A phenylalanine on a loop, flanked by an isoleucine and a threonine, stood out in the site addressed on this target, a CENP-V/GFA domain-containing protein from leotiomyceta. The binder was a nanobody. All structures were modeled, so every effect on binding described here is a prediction, not a measurement.

Target sequence, possibly a single domain of the protein: MVDLTRRGICMCQGVVYEVEGKPEKTMACYCKHCKLNAGGAFQIVASFNKEQVKVVSGENLIGTWTLKDTTTGNDKHKRFCTRCGCTLWTVPMMFGGDKFMVRTSLLENGLEDYKPEGEIFTAGRPAYIEAIRGI

Starting nanobody: QVQLVESGGGMVQPGGSLRLSCAASGFTVIDYMMSWVRRAPGKGPEWVSVIYDNTDLTSYADSVEGRFTISRDNAKNTLYLQMNSLKPEDTALYYCARHDDGFYDHYRIYWGQGTQVTVSS

Structure prediction before any mutation:
Amino acid sequence: MVDLTRRGICMCQGVVYEVEGKPEKTMACYCKHCKLNAGGAFQIVASFNKEQVKVVSGENLIGTWTLKDTTTGNDKHKRFCTRCGCTLWTVPMMFGGDKFMVRTSLLENGLEDYKPEGEIFTAGRPAYIEAIRGI
Amino acid sequence: QVQLVESGGGMVQPGGSLRLSCAASGFTVIDYMMSWVRRAPGKGPEWVSVIYDNTDLTSYADSVEGRFTISRDNAKNTLYLQMNSLKPEDTALYYCARHDDGFYDHYRIYWGQGTQVTVSS
Repeated sequence: MVDLTRRGICMCQGVVYEVEGKPEKTMACYCKHCKLNAGGAFQIVASFNKEQVKVVSGENLIGTWTLKDTTTGNDKHKRFCTRCGCTLWTVPMMFGGDKFMVRTSLLENGLEDYKPEGEIFTAGRPAYIEAIRGI
Repeated sequence: QVQLVESGGGMVQPGGSLRLSCAASGFTVIDYMMSWVRRAPGKGPEWVSVIYDNTDLTSYADSVEGRFTISRDNAKNTLYLQMNSLKPEDTALYYCARHDDGFYDHYRIYWGQGTQVTVSS
């Protein structure tokens, strides 16, 4: 369908946000950070412009942890719920802070409606996991 | 040994075009996420473009989208950046980079020496 506003929540439901429209790209990522954030073999992230993402409630529960990048000079900000620990999105400053890497698993029907277009950092895919079907 | 050698920089007028090349050795370019990063005088590094491993998917910084195109030639093991409609703010030392695991520091990133692009009247 055409114009979609999609609700996202953290595990405790204290943070509620919305994404508007379509992401630029949706990818399955096997890099170390994505695995650590997901607690699994990969993470499905959708890149949205920051204007497409709005916090509806629970902004006082959102914490930020900053990974400093001295090699490229670009930090990455991890936004998470301070009550339940759930990672909401990351903000890589290499894109000027204008793109949010949103976890599709937190979006209403997100895993079904935001299918990954490809896989990245596939050298990190464990041997017992096959590539995602159809991409 | 992993080596990345950039070339193709130079001086151009605003509105002009340049094509940068990054010859890779010691690894196969398609197996890795590859990027172009630039450093303008007095500024920190700025990501320009990325081409993802094992796909033809690409991403661009907003400041260059529509003007720059990243590509690779797997037969020549070479990464390219086609730069069109150049502006004075594109003046920078341009580096290609190989990313082993994600975009950030605590993973190894291999850099070339850079090639200078100067856009001036």

Numbering runs sequentially along each chain rather than by an antibody scheme. At the start, the nanobody's CDR1 and CDR2 met the target's Ile120, Phe121 and Thr122, and CDR2 extended to the strand bearing Lys25 and Met27. CDR3 spanned the target's Lys32, His33 and the loop around Asp69, while framework Trp47 lay against target Met94 and Phe95. Each mutant was made from, and compared with, the best design so far, called the parent.

## Mutant 1: position 104

The first swap was tyrosine 104 to arginine in CDR3. The tyrosine had rested against target Leu67, Asp69, Asp75, Lys76 and Pro92. The change was predicted to be neutral and was not kept. Arginine found no lasting partner, and the nanobody shifted, bringing its Met33 and His99 against target Met94. Contacts gained in the shift may have offset those lost.

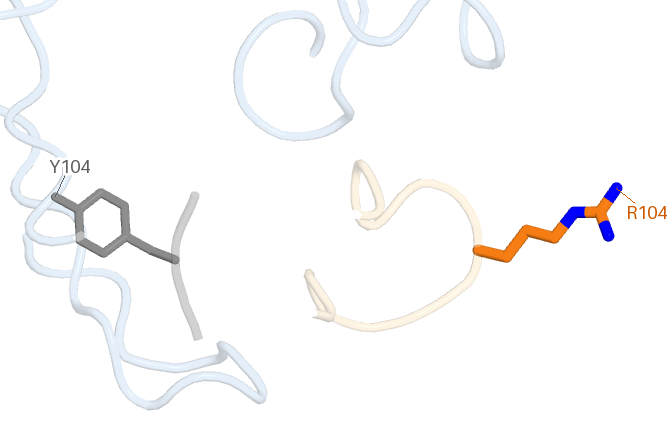
Tyrosine 104 (gray) to arginine (orange), with the old binder laid onto the new pose; target residues, blue in other close-ups, are too distant to appear. These views use one predicted model apiece and draw its polar contacts as dashes; the text counts only contacts that most of the models share.

## Mutant 2: position 105

Aspartate 105 to asparagine removed a CDR3 charge that had sat near the like-charged target Asp69, touching Thr71 and hydrogen bonding to Thr70. Predicted affinity was about the same, and the parent stayed. The asparagine held no stable contact, so relief from repulsion perhaps balanced the lost hydrogen bonds.

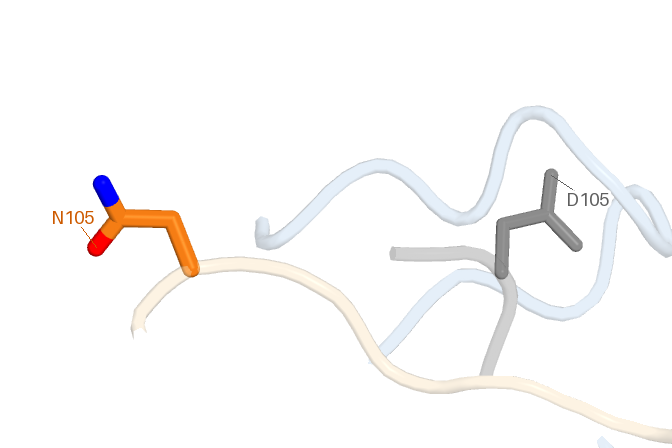
Aspartate 105 to asparagine, with the old binder laid onto the new pose and no target residue near enough to draw.

## Mutant 3: position 101

Aspartate 101 to threonine altered a CDR3 residue that had touched target Cys31 and Lys32 and hydrogen bonded to the Lys32 backbone. The swap was computed to be neutral and was dropped. Thr101 bonded to that backbone through its own main chain, suggesting that the carboxylate was dispensable.

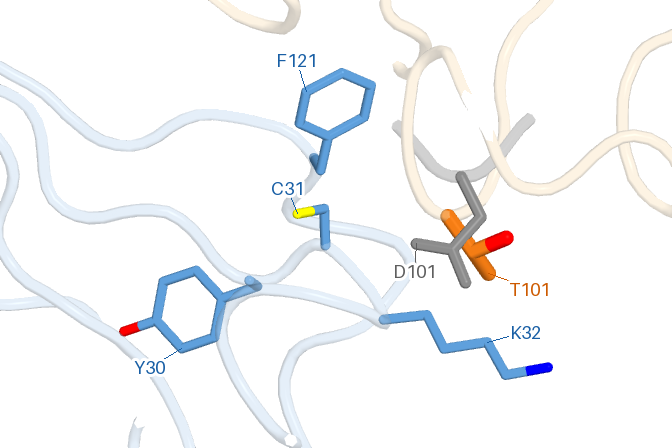
Aspartate 101 to threonine, beside target Tyr30, Cys31, Lys32 and Phe121.

## Mutant 4: positions 54, 55 and 101

This mutant combined asparagine 54 to serine, threonine 55 to tryptophan and aspartate 101 to isoleucine. In CDR2, Asn54 had hydrogen bonded to target Thr122 and Thr55 had grazed target Glu119; Asp101 had met target Cys31 and Lys32. The set was disfavored by the calculation and discarded. No reliable binding arrangement emerged, leaving no contacts to show which swap was responsible.

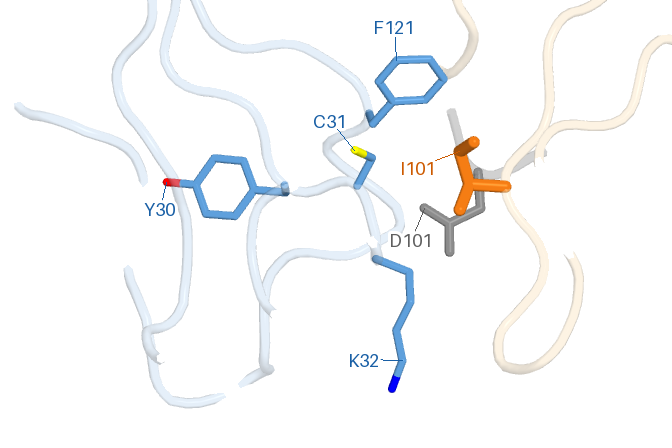
Aspartate 101 to isoleucine, with target Tyr30, Cys31, Lys32 and Phe121.

## Mutant 5: positions 53, 102 and 105

The swaps were aspartate 53 to glycine, glycine 102 to leucine and aspartate 105 to glutamate. Asp53 had hydrogen bonded to target Phe121 and Thr122, Gly102 had brushed target Cys31 and Phe121, and Asp105 had lain along the target's Asp69 loop. Together they were predicted to leave binding about level, and none was retained. Leu102 nestled against target Cys29, Cys34, Ile120 and Phe121, whereas Gly53 and Glu105 made only glancing contact. New hydrophobic packing may have paid for lost polar bonds.

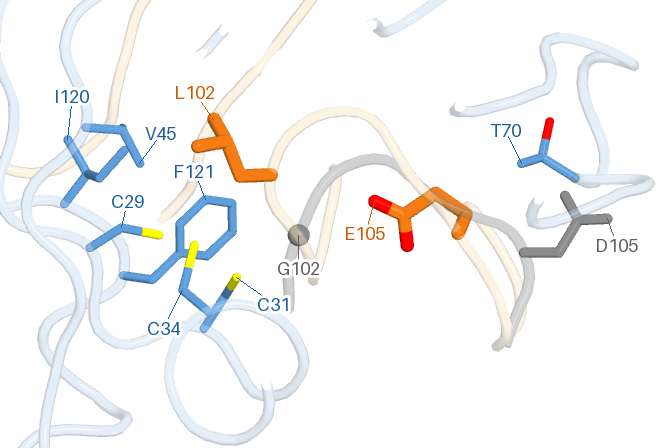
Glycine 102 to leucine and aspartate 105 to glutamate, with target residues including Cys29, Cys34, Thr70, Ile120 and Phe121.

## Mutant 6: positions 52 and 105

Tyrosine 52 to asparagine came with aspartate 105 to isoleucine. The CDR2 tyrosine had covered target Met27 and Ile120, and the aspartate had bonded to target Thr70. Predicted affinity was lower, so the parent stood. The mutant could not be placed with confidence. Since position 105 had tolerated other residues, losing the aromatic cover was the likelier cause, though neither swap was tested alone.

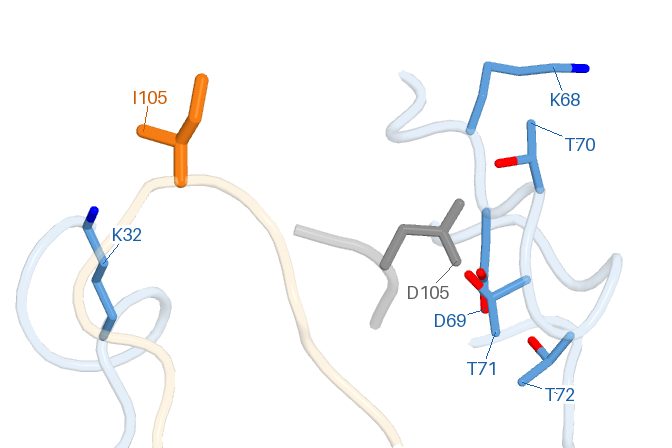
Aspartate 105 to isoleucine, laid onto the earlier pose, near target Lys32 and Lys68 through Thr72.

## Mutant 7: position 53

Aspartate 53 to glutamate lengthened a CDR2 side chain that had touched target Ile120 and hydrogen bonded to the Phe121 and Thr122 backbone and the Thr122 hydroxyl. The swap was predicted to be beneficial, and this mutant became the parent. Glu53 kept those bonds and added packing against target Phe121, although the nanobody's Asn54 lost its bond to target Thr122. The extra methylene probably supplied nonpolar contact while the carboxylate still reached the loop's amides.

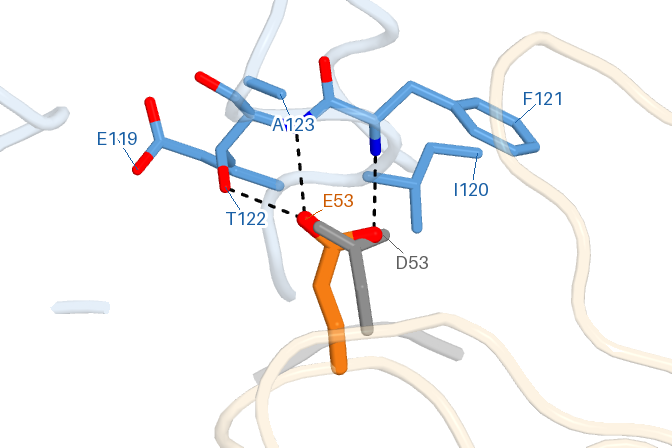
Aspartate 53 to glutamate, against target Glu119 through Ala123.

## Mutant 8: positions 33, 52 and 54

Methionine 33 to tyrosine, tyrosine 52 to tryptophan and asparagine 54 to threonine were made together. Met33 in CDR1 had contacted target Ile120 and Phe121, Tyr52 had covered target Met27 and Ile120, and Asn54 had skimmed target Thr122. The combination was predicted to diminish binding sharply and was rejected. No dependable pose was found. Two enlarged side chains may have crowded target Ile120, but their effects could not be separated.

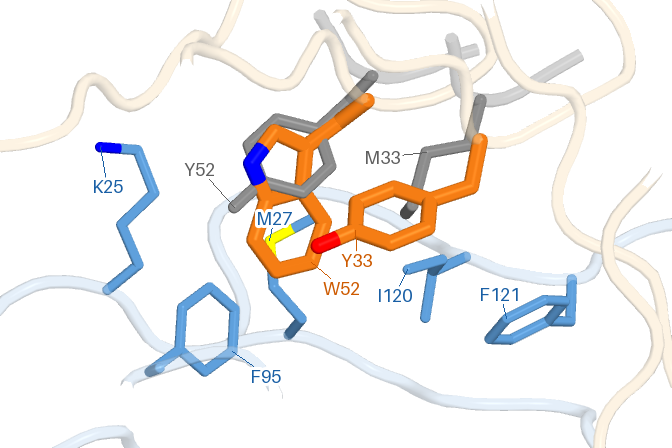
Tyrosine 52 to tryptophan and methionine 33 to tyrosine, with target Lys25, Met27, Phe95, Ile120 and Phe121.

## Mutant 9: positions 53, 57 and 103

Glutamate 53 to aspartate was joined by leucine 57 to phenylalanine and phenylalanine 103 to tyrosine. Glu53 had held the target's Phe121 loop, Leu57 had touched target Met27 and Glu117, and Phe103 had met target Met94 and Phe95. The net effect was computed to be neutral, leaving the parent in place. In a shifted pose, Phe57 also reached target Lys25 and Gly118, while Tyr103 traded its packing for a backbone hydrogen bond to target His33. The broader ring at 57 possibly compensated for the return to aspartate.

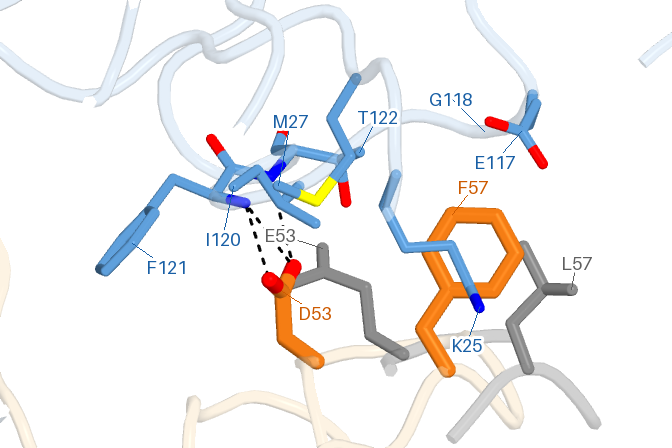
Glutamate 53 to aspartate and leucine 57 to phenylalanine, with target residues including Lys25, Met27, Glu117, Ile120 and Thr122.

## Mutant 10: position 100

Aspartate 100 to methionine changed a CDR3 residue that had only grazed target Phe121. It was predicted to be deleterious and was not adopted. Methionine made the same faint contact, and neighboring Asp101 lost touch with target Cys31. The contacts explained little; the aspartate may have helped shape CDR3.

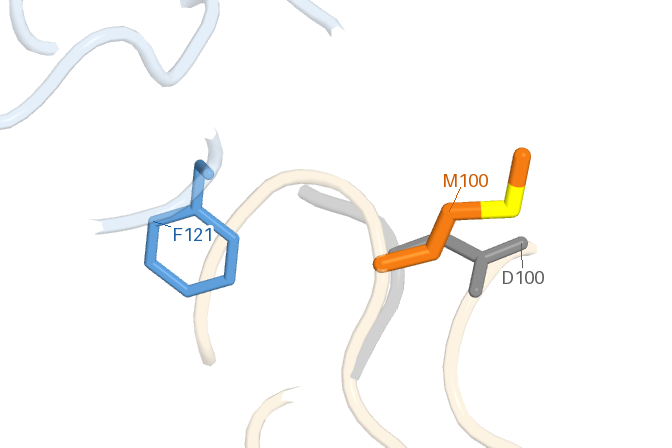
Aspartate 100 to methionine, near target Phe121.

## Mutant 11: positions 52 and 100

Tyrosine 52 to valine was paired with aspartate 100 to arginine. The ring had lain over target Met27 and Ile120, and the acid at the edge of target Phe121. The pair was computed to be unfavorable and was set aside. Val52 reached only target Ile120, Arg100 touched target Ala123, and the nanobody's Thr58 lost its backbone bond to target Lys25. Either reduced packing or the loss of Asp100 could have accounted for the result.

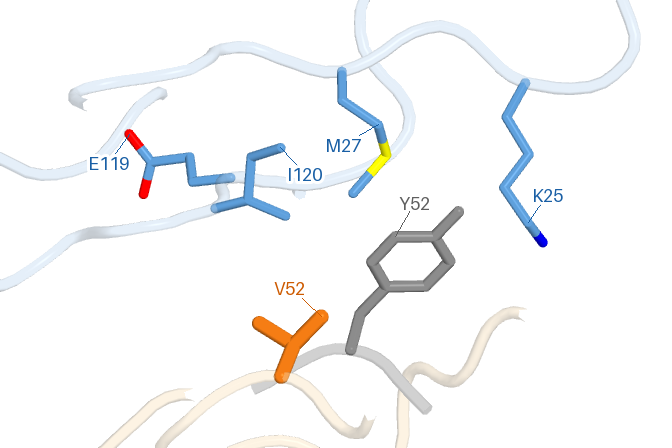
Tyrosine 52 to valine, with target Lys25, Met27, Glu119 and Ile120.

## Mutant 12: position 101

Aspartate 101 to glutamate extended the acid that had met target Cys31 and Lys32. Predicted affinity was lower, and aspartate stayed. Glutamate preserved the local contacts, but the nanobody moved, parting its Met33, Phe103 and Tyr104 from target Ile120, Met94 and Lys76, respectively. With the short threonine tolerated earlier, length seemed to matter more than charge.

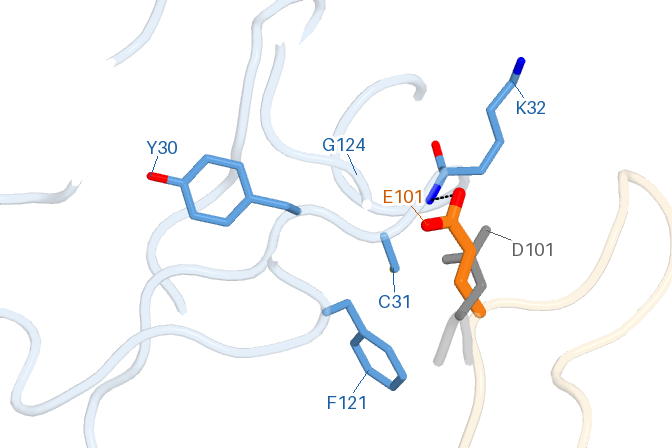
Aspartate 101 to glutamate, with target Tyr30, Cys31, Lys32, Phe121 and Gly124.

## Mutant 13: position 33

Methionine 33 to valine shortened the CDR1 side chain lying against target Ile120 and Phe121. The calculation favored it, and it was carried forward. Val33 touched only target Phe121, and the nanobody's Tyr104 lost contact with target Pro92, so the contacts offered no clear explanation. A compact, less flexible residue may have fitted more easily here, consistent with the result for the mutant carrying tyrosine.

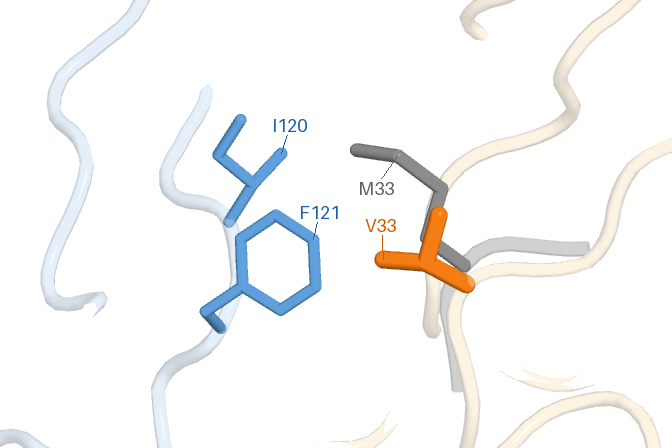
Methionine 33 to valine, beside target Ile120 and Phe121.

## Mutant 14: positions 57 and 107

Leucine 57 to tryptophan accompanied tyrosine 107 to arginine. In the parent, Leu57 had touched target Lys25, Met27 and Glu117, while Tyr107 had no persistent partner. The pair was predicted to boost binding, and both swaps entered the parent. Trp57 lay on target Lys25 and Met27, nearby Ser59 gained contact with target Phe95, and Arg107 remained unengaged. The broad indole probably suited those long lysine and methionine side chains, though a contribution from the arginine could not be excluded.

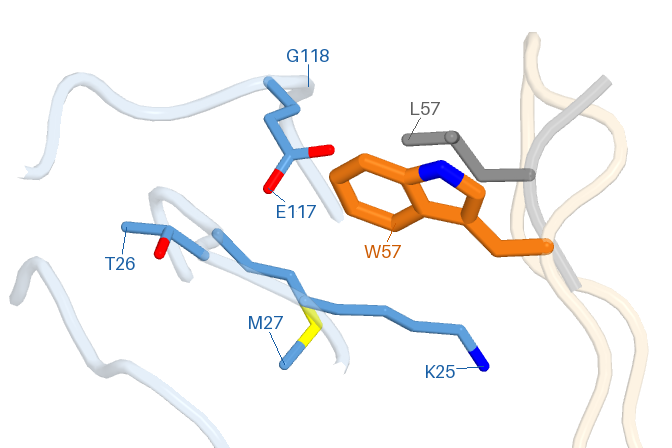
Leucine 57 to tryptophan, with target Lys25, Thr26, Met27, Glu117 and Gly118.

## Mutant 15: position 57

Tryptophan 57 to aspartate put an acid where the ring had met target Lys25 and Met27. Predicted affinity was far lower, so tryptophan remained. Asp57 formed a salt bridge with target Lys25 but gave up the packing, and the nanobody's Ser59 lost target Phe95. A charge pair, which must compete with water, was apparently a poor substitute for covering this strand.

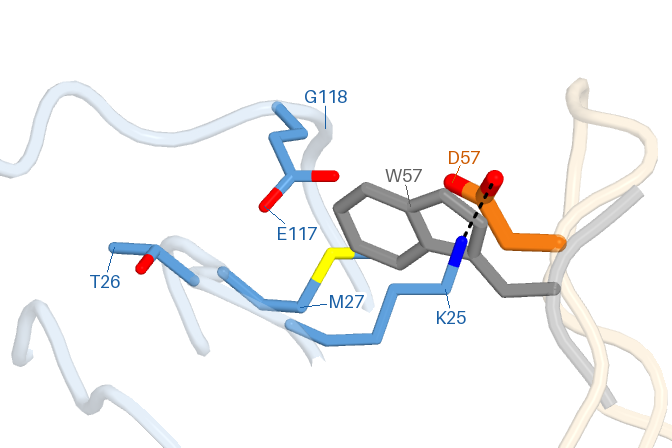
Tryptophan 57 to aspartate, with target Lys25, Thr26, Met27, Glu117 and Gly118.

## Mutant 16: positions 59, 104 and 105

This mutant carried serine 59 to glutamine, tyrosine 104 to tryptophan and aspartate 105 to glutamate. Ser59 had touched target Phe95, Tyr104 had met target His33, Leu67, Asp69 and Lys76, and Asp105 by now lacked a stable contact. The set was computed to be favorable and became the parent. Gln59 stayed on target Phe95. Trp104 kept the tyrosine's partners, adding target Pro92 and a hydrogen bond to the Asn74 backbone, and Glu105 formed a salt bridge with target Lys32. Both the larger ring and the longer acid plausibly helped, but no swap was isolated.

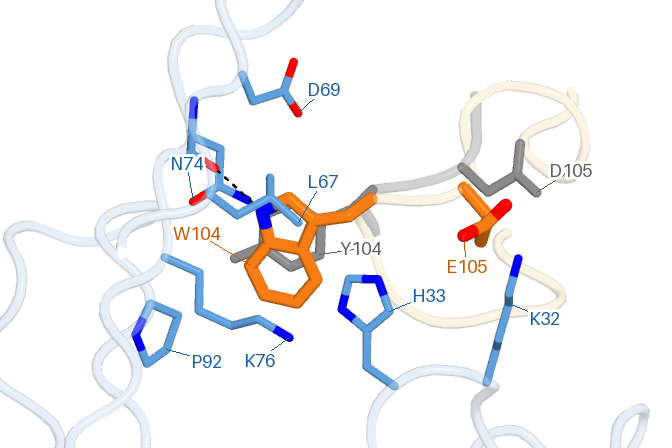
Tyrosine 104 to tryptophan and aspartate 105 to glutamate, with target Lys32, His33, Leu67, Asp69, Asn74, Lys76 and Pro92.

## Mutant 17: position 103

Phenylalanine 103 to alanine trimmed a CDR3 residue that had contacted target Met94 and Phe121. It was predicted to be strongly deleterious and was not kept. Ala103 touched target His33 instead, Trp104 lost its hold on target Asn74 and Lys76, and Val50 parted from target Phe95. The ring likely bridged two hydrophobic loops of the target and helped position its neighbor.

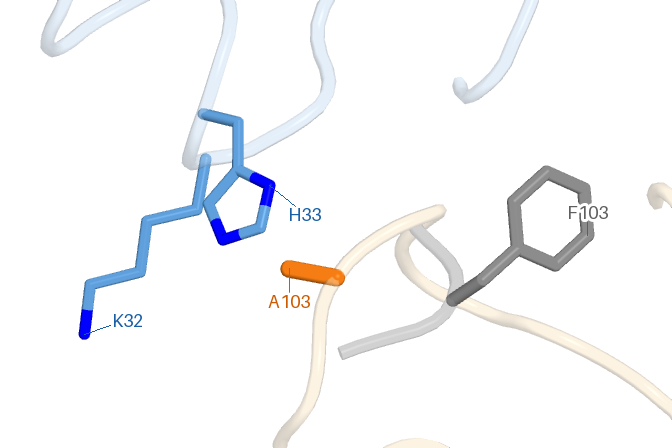
Phenylalanine 103 to alanine, with the old binder laid onto the new pose, near target Lys32 and His33.

## Mutant 18: position 32

Tyrosine 32 to leucine replaced a CDR1 ring that had brushed target Ala123. Predicted affinity hardly changed, and the parent was retained. Leucine made no lasting contact, while framework Trp47 gained a hydrogen bond to the target's Thr72 backbone. The position was probably too peripheral to matter much.

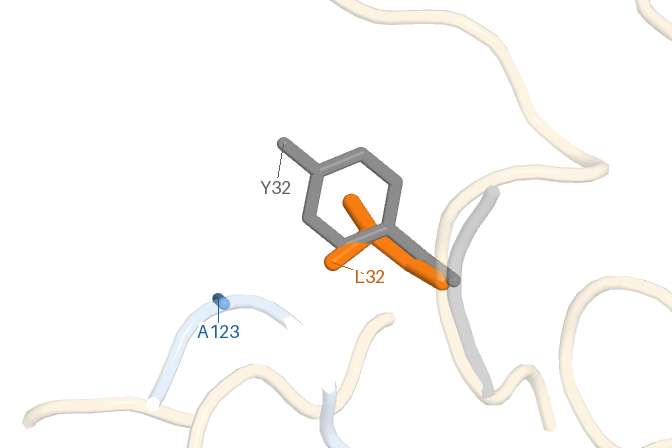
Tyrosine 32 to leucine, near target Ala123.

## The best design

Mutant 16 was the best overall, with predicted affinity far higher than that of the starting nanobody. It differed from the start by Val33, Glu53, Trp57, Gln59, Trp104, Glu105 and Arg107, and its interface was modeled with confidence.

Final sequence: QVQLVESGGGMVQPGGSLRLSCAASGFTVIDYVMSWVRRAPGKGPEWVSVIYENTDWTQYADSVEGRFTISRDNAKNTLYLQMNSLKPEDTALYYCARHDDGFWEHRRIYWGQGTQVTVSS

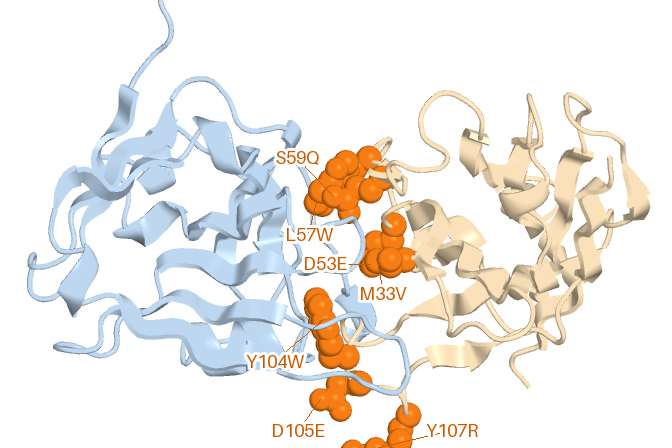
The whole final complex, with the target pale blue, the binder pale orange and side chains that differ from the start as orange spheres.

## What the target wanted

At the target's Ile120 to Thr122 stretch, the predictions favored a compact hydrophobic residue at binder position 33, tyrosine at 52, and glutamate at 53 to accept backbone hydrogen bonds. They also favored aromatic cover, with Trp57 over target Lys25 and Met27, and Phe103 between target Met94 and Phe121. Trp104, beside target Leu67 and Pro92, and Glu105, paired with target Lys32, were favored as a group with Gln59. Framework Trp47 covered target Met94 and Phe95 but was never varied.

The calculations argued against exchanging the rings at binder positions 57 and 103 for small side chains, even to gain a salt bridge at 57, and against replacing Asp100 or lengthening Asp101. Every mutant that altered Tyr52 was disfavored, though always alongside other swaps. Broadly, the predictions favored rings over the target's nonpolar patches, with acids of a length matched to its backbone amides.